Student: The target is a putative beta-lactamase-inhibitor-like PepSY-like domain-containing protein from Cytophagales, possibly a single domain of it: MKRNTASLTTLAIALSTVVFAQRLAADKVPAAIKQAFAKAYPTAKAVKWDKEGKDYEASFEQGEDELSVVFDEKGQVLETEKEIKFSELPAAVQQALKGKKVKEAAIIMKGGKTMYEAEVGGKDLMFDSEGKPIK

The starting binder is an antibody Fv: VH: EVQLQQSGPELVKPGASVKMSCKASGYTFTDYYIHWVKQKPGQGLEWIGYIYPKDGGTKYNEKFKGKATLTSDKSSSTAYMELSSLTSEDSAVYYCARFSHPVYWGQGTLVTVSA VL: DIVMTQSPATLSVTPGDRVSLSCRASQSILPFTHWYRQKSHESPRLLIKYAKTLESGIPSRFSGSGSGSDFTLSINSVEPEDVGVYYCQNGFSVLKTFGSGTKLEIK

Backbone model:
Amino acid sequence: MKRNTASLTTLAIALSTVVFAQRLAADKVPAAIKQAFAKAYPTAKAVKWDKEGKDYEASFEQGEDELSVVFDEKGQVLETEKEIKFSELPAAVQQALKGKKVKEAAIIMKGGKTMYEAEVGGKDLMFDSEGKPIK
Amino acid sequence: EVQLQQSGPELVKPGASVKMSCKASGYTFTDYYIHWVKQKPGQGLEWIGYIYPKDGGTKYNEKFKGKATLTSDKSSSTAYMELSSLTSEDSAVYYCARFSHPVYWGQGTLVTVSA
Amino acid sequence: DIVMTQSPATLSVTPGDRVSLSCRASQSILPFTHWYRQKSHESPRLLIKYAKTLESGIPSRFSGSGSGSDFTLSINSVEPEDVGVYYCQNGFSVLKTFGSGTKLEIK
């Protein structure tokens, strides 16, 4: 489910502090952020919003893709996440996860860097493209 | 083994319609979108649209609205594309494809529109 | 809609050459770009997904990179079997648009 991936990704991003995602009704999201979202993702469906600290996260469907995007309070994109299959992970990441039961996987773009996430035993494990863990 | 098997070549007259098929095997047909792509001789790949077999939902490239109609049949695991009001500009190879992991392409259906 | 612009249109090379094929998206879509090769009379074949992840069974002489809206497919030592047309694909949006293609030839 995309809700779990988005929530776990948001929690992983806030590793230096504990941040709780709070579900928001769409009318509680600033107009500037909703406008930025609608411009970037005009075909989005099943849109759900969460507040994480000062940031706003949209979780949504776009065609057959399950995505989430995190905006700062000014409407700038901080992070983009797409749910992917295990076999879409880099070979080095798949090898690092060998023997583990992976429930969900994702590709994440944050700060100009590509990262990969795998949910194992209710925990999100993060990797770079070479399969090195990221804390 | 996943396979997308497309129907054979079509030779048709201008103004007619043609309906081609794409039979999926080796996976759960209703779990994945089927996309369609046009390629005119010696030219590039042009995305037409998709169908989601689970609910019949479609999306079209605006260029192909009114030209292409996408349908599917869950019981036979087959996606269909109908092209209407054919002209010489519709002469092409038409591919069906699954663009979700892993990616699979059909072998293509050649449509030749000739007076 | 996102336009994918490829260059060059044709690239004539000698076996063993290192080559690079360019693809530019009309907006930033990193890493959501895929690369395909199509040999004559065949369906396209996925080579690289998500800008730089090599598909299973693709030789290591192929690699991909990207920066914002600019993407590159490289072949570090071209072999005769690499002849074909290479397409980049927008994997970001619902519209799975393709670049115009780069034809790779042996001279």

How does it sit?

Tutor: All structures and binding outcomes here are computed, not measured. H: and L: mark the antibody's heavy and light chains, each numbered sequentially; unprefixed residues are the target's. The heavy chain meets the G63–E64 loop, where H:H35 hydrogen-bonds to E64. The light chain spreads across strand residues Q62, T80, K82, I107 and M109 and reaches helical E88.

Student: Round one is L:Y50→E, in CDR-L2. The tyrosine hydrogen-bonds to K82 and E88 and packs against both, plus I84 and I107. What happens?

Tutor: Predicted affinity decreases sharply, and no reliable pose emerges. Glutamate probably cannot replace the ring's broad packing, and it brings negative charge toward E88.

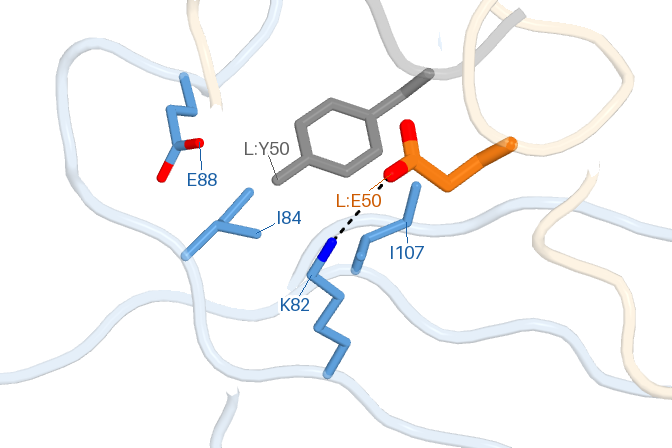
L:Y50→E beside K82, I84, E88 and I107, with the old side chain gray, the new one orange and target residues blue. The close-ups each come from a single predicted structure, whose polar contacts are dashed; only those that persist from model to model count as bonds in the text.

Student: What about H:Y50→W, in CDR-H2, where the tyrosine only grazes G63?

Tutor: Predicted affinity decreases. Tryptophan also just brushes G63, so the contacts don't explain the loss.

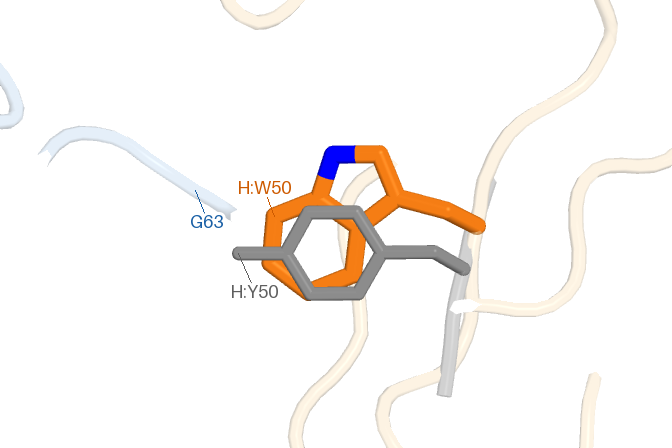
H:Y50→W near G63.

Student: L:V94 in CDR-L3 rests against T43 and Q62. How does L:V94→D fare?

Tutor: Predicted affinity increases, making this the baseline. Aspartate hydrogen-bonds to T43 and packs against Q62 and G63. This polar patch seems to suit a side chain that can accept a hydrogen bond.

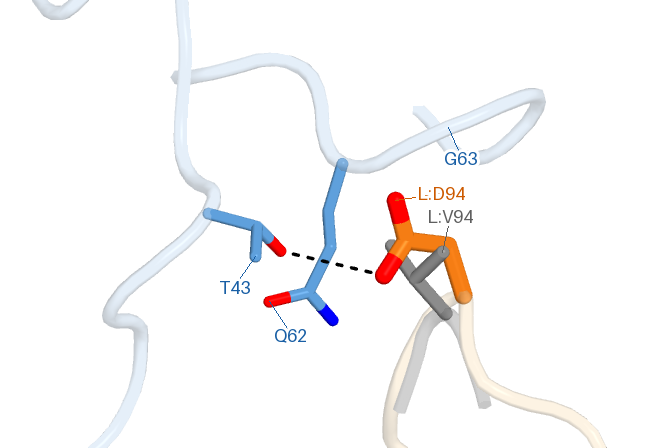
L:V94→D with T43, Q62 and G63.

Student: And L:L30→R, replacing a CDR-L1 leucine that lies against M109?

Tutor: It decreases predicted affinity. Arginine keeps that contact and adds a hydrogen bond to the G112 backbone, but a flexible, charged chain may suit methionine less well than leucine does.

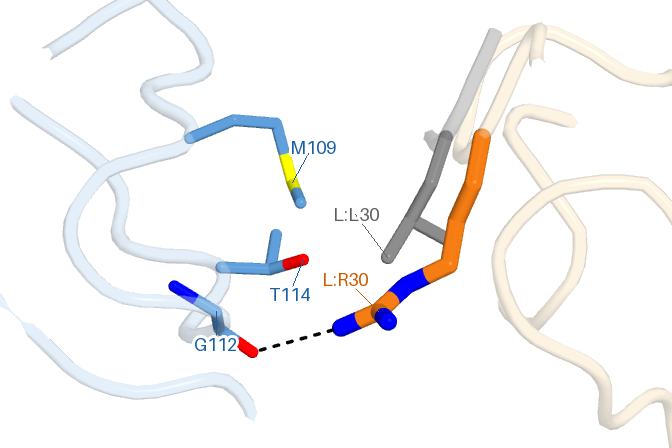
L:L30→R with M109, G112 and T114.

Student: L:D94 now bonds to T43 and touches Q62 and G63. What does L:D94→K do?

Tutor: There is a large decrease in predicted affinity, and the model cannot place the binder with confidence. Lysine cannot accept a hydrogen bond, but neither could valine, so its length or positive charge is probably an additional problem.

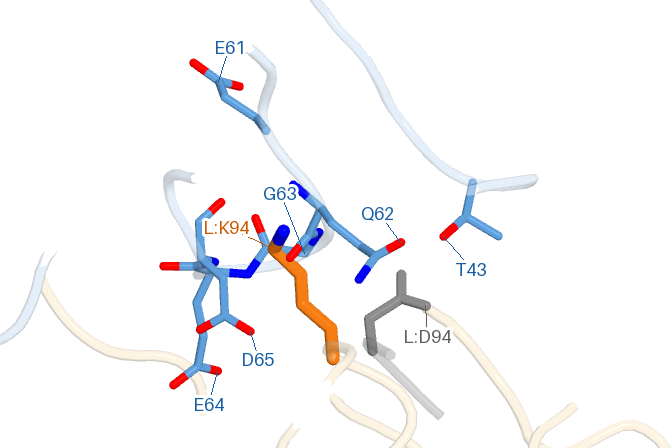
L:D94→K laid onto the earlier design's pose, with T43 and E61 through D65.

Student: Next is L:F32→E. This CDR-L1 ring packs against T80 and K82.

Tutor: Predicted affinity decreases. Glutamate forms a salt bridge with K82 but also sits near the negative D65. Repulsion and the loss of a nonpolar side chain may outweigh the new pairing.

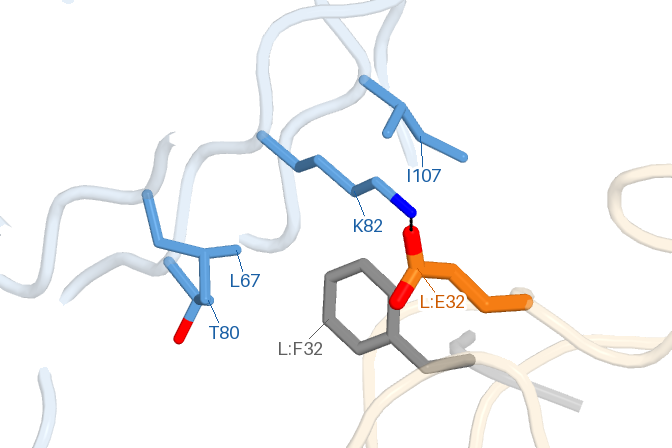
L:F32→E with L67, T80, K82 and I107.

Student: H:Y33 in CDR-H1 covers G63 and E64 and hydrogen-bonds to the G63 backbone. What follows from H:Y33→V?

Tutor: A steep decrease in predicted affinity, with no dependable pose. Valine is probably too short to cover that loop.

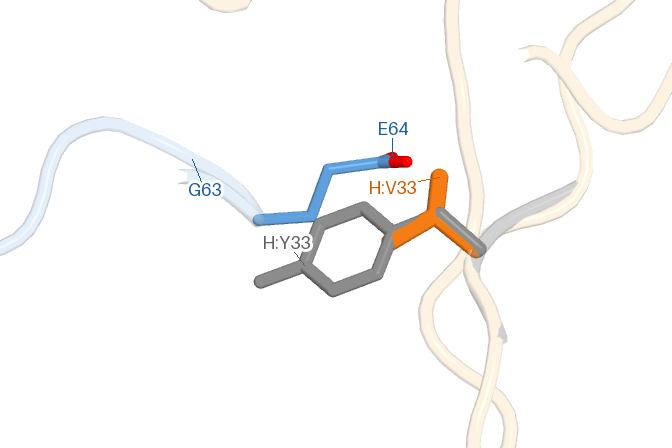
H:Y33→V laid onto the earlier design's pose, with G63 and E64.

Student: How about L:F92→H? In CDR-L3, its ring meets Y41 and its backbone bonds to Q62.

Tutor: Predicted affinity is about the same, so the baseline stays. Histidine preserves both contacts, although the L:D94 bond to T43 disappears. Either ring appears adequate against Y41.

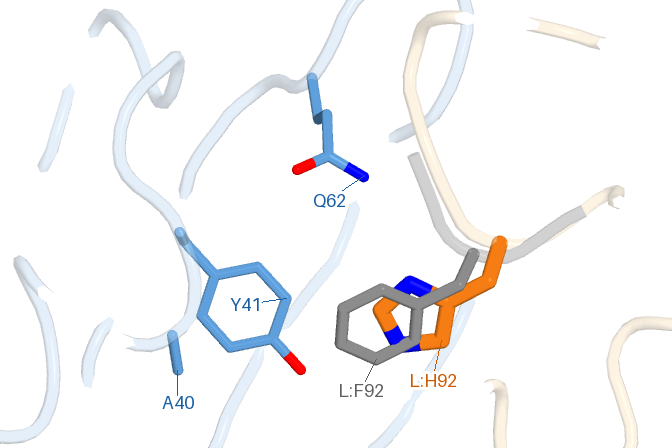
L:F92→H with A40, Y41 and Q62.

Student: In CDR-H3, H:S100 hydrogen-bonds to E64 through its own backbone. What about H:S100→K?

Tutor: This increases predicted affinity and is carried forward. Lysine bonds to the backbone of E64 and packs against K85. Elsewhere, H:H101 gains a bond and packing with S87, and the L:G91 backbone bonds to K82, while L:K49 loses its bond to the S87 backbone. Longer reach and positive charge beside an acidic loop plausibly help, as may those rearrangements.

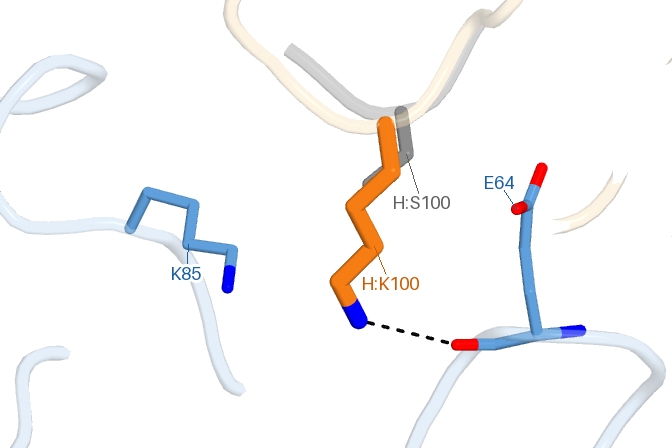
H:S100→K with E64 and K85.

Student: Then comes H:H101→G + L:P31→V + L:G91→K. The CDR-H3 histidine bonds to S87 and packs against it and E88, the CDR-L1 proline touches M109, and the CDR-L3 glycine's backbone bonds to K82.

Tutor: Together they increase predicted affinity, and all three join the baseline. H:G101 only skims K85 and E88, L:V31 still meets M109, and L:K91 retains the backbone bond. H:K100 gains a salt bridge with D65, and L:K49 recovers its S87 bond. Those gains may contribute, but no single substitution can be credited.

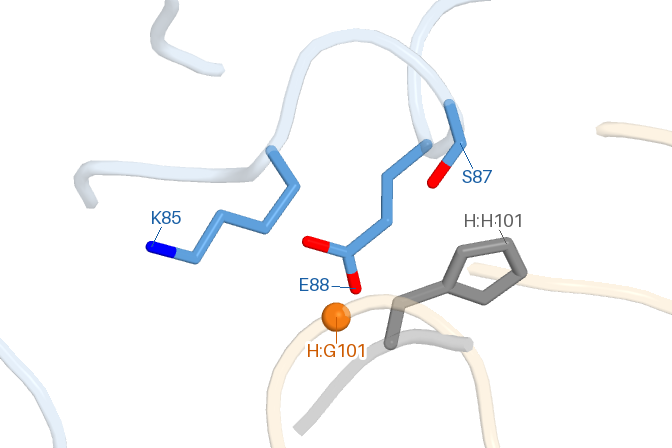
H:H101→G with K85, S87 and E88.

Student: What of H:Y33→F, given that tyrosine's bond to G63 and packing over G63 and E64?

Tutor: Predicted affinity holds roughly level, and tyrosine stays. Phenylalanine keeps the packing without the bond. Considering the valine result, the ring seems to matter more than the hydroxyl.

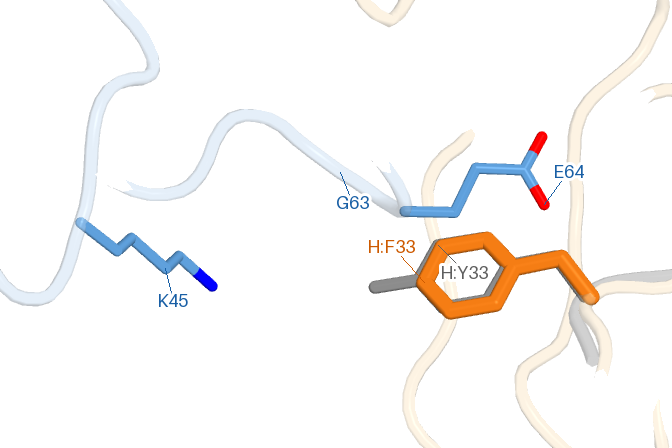
H:Y33→F with K45, G63 and E64.

Student: And L:T53→S, where the CDR-L2 threonine touches P90?

Tutor: Little changes in predicted affinity, so the baseline stands. Serine still touches P90 and adds a hydrogen bond to Y116, while H:P102 now meets S87. These additions may simply be worth little.

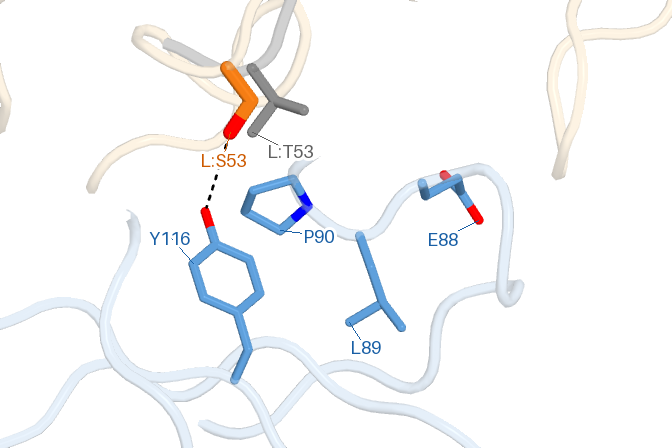
L:T53→S with E88, L89, P90 and Y116.

Student: With L:F32 still against T80 and K82, what does L:F32→L do?

Tutor: It leaves predicted affinity essentially unchanged and is not kept. Leucine packs against K82 and M109, and the H:K100 salt bridge to D65 is lost. Set beside glutamate, this suggests nonpolar character matters more here than aromaticity.

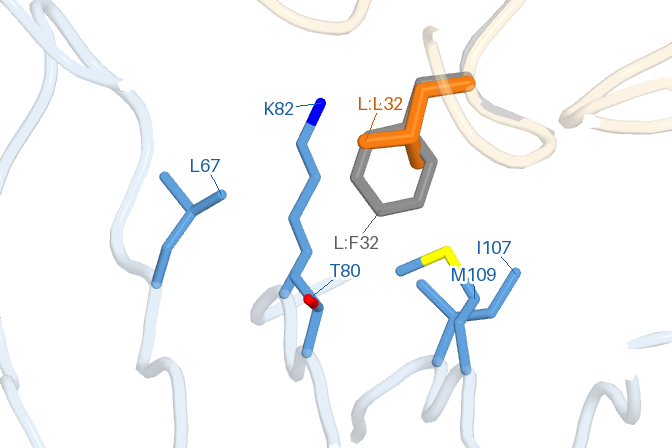
L:F32→L with L67, T80, K82, I107 and M109.

Student: L:K96 in CDR-L3 forms a salt bridge with D65 but lies near the positive K82. How does L:K96→H turn out?

Tutor: Predicted affinity barely moves, and lysine remains. Histidine only grazes E64, and H:P102 picks up contact with S87. Losing an attraction and a repulsion together may roughly cancel out.

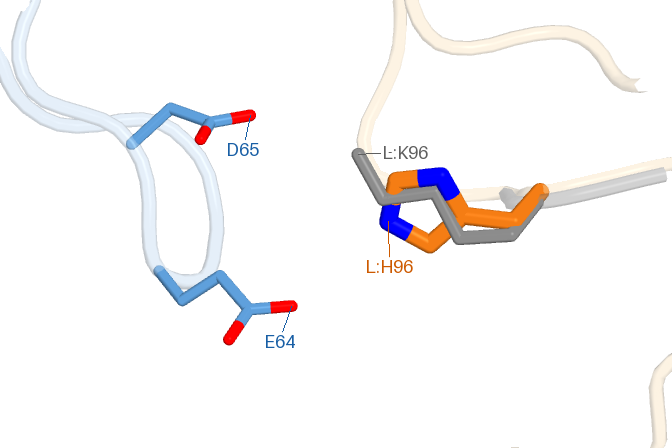
L:K96→H with E64 and D65.

Student: What about H:Y50→F + H:G101→T + L:Y50→E? H:Y50 brushes G63, H:G101 skims K85 and E88, and L:Y50 packs against K82, I84, E88 and I107 while bonding to E88.

Tutor: Predicted affinity decreases greatly. H:F50 has no stable contact, while H:T101 bonds to and packs against E88. L:E50 pairs with K82 and touches I107, but lies near the like-charged E88. Three other contacts vanish: H:K100 with K85, L:F32 with T80, and the L:K91 backbone with K82. L:Y50→E is the likeliest cause, since it was very damaging alone in round one.

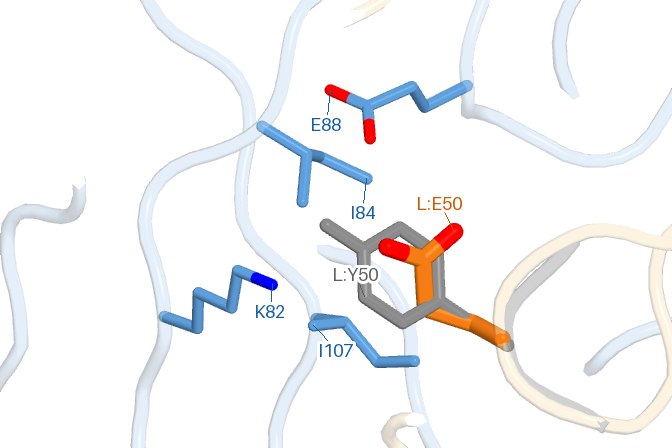
L:Y50→E with K82, I84, E88 and I107.

Student: Which design is best overall?

Tutor: The round-ten baseline, carrying L:V94→D + H:S100→K + H:H101→G + L:P31→V + L:G91→K. Its predicted affinity is far above the start's, and its interface is modelled with confidence. Its sequence is: VH: EVQLQQSGPELVKPGASVKMSCKASGYTFTDYYIHWVKQKPGQGLEWIGYIYPKDGGTKYNEKFKGKATLTSDKSSSTAYMELSSLTSEDSAVYYCARFKGPVYWGQGTLVTVSA VL: DIVMTQSPATLSVTPGDRVSLSCRASQSILVFTHWYRQKSHESPRLLIKYAKTLESGIPSRFSGSGSGSDFTLSINSVEPEDVGVYYCQNKFSDLKTFGSGTKLEIK

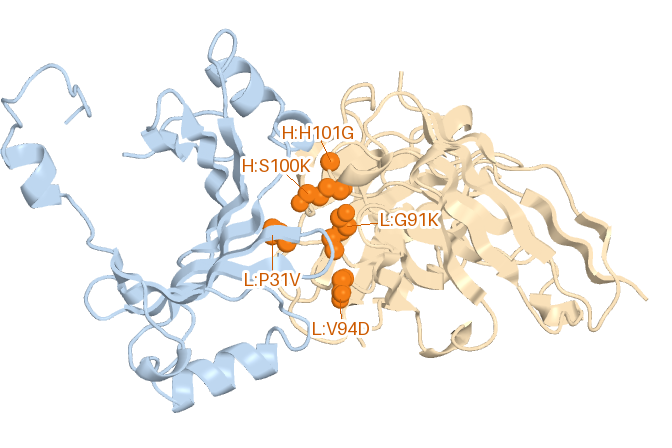
The whole final complex, with the target pale blue, the binder pale orange and side chains that differ from the start as orange spheres.

Student: So what does this target want from a binder?

Tutor: The predictions favor two aromatic anchors: tyrosine at L:50 across K82, I84, E88 and I107, and tyrosine or phenylalanine at H:33 over G63 and E64. They also favor aspartate at L:94 beside T43, lysine at H:100 by E64 and D65, and nonpolar side chains at L:30 and L:32 toward M109 and K82. L:53, L:92 and L:96 tolerate the alternatives tried.

They disfavor shrinking H:33 to valine, tryptophan at H:50, arginine at L:30 and lysine at L:94. They also disfavor swapping the rings beside K82 for glutamate, apparently because that lysine has acidic neighbours and a salt bridge does not repay the lost packing.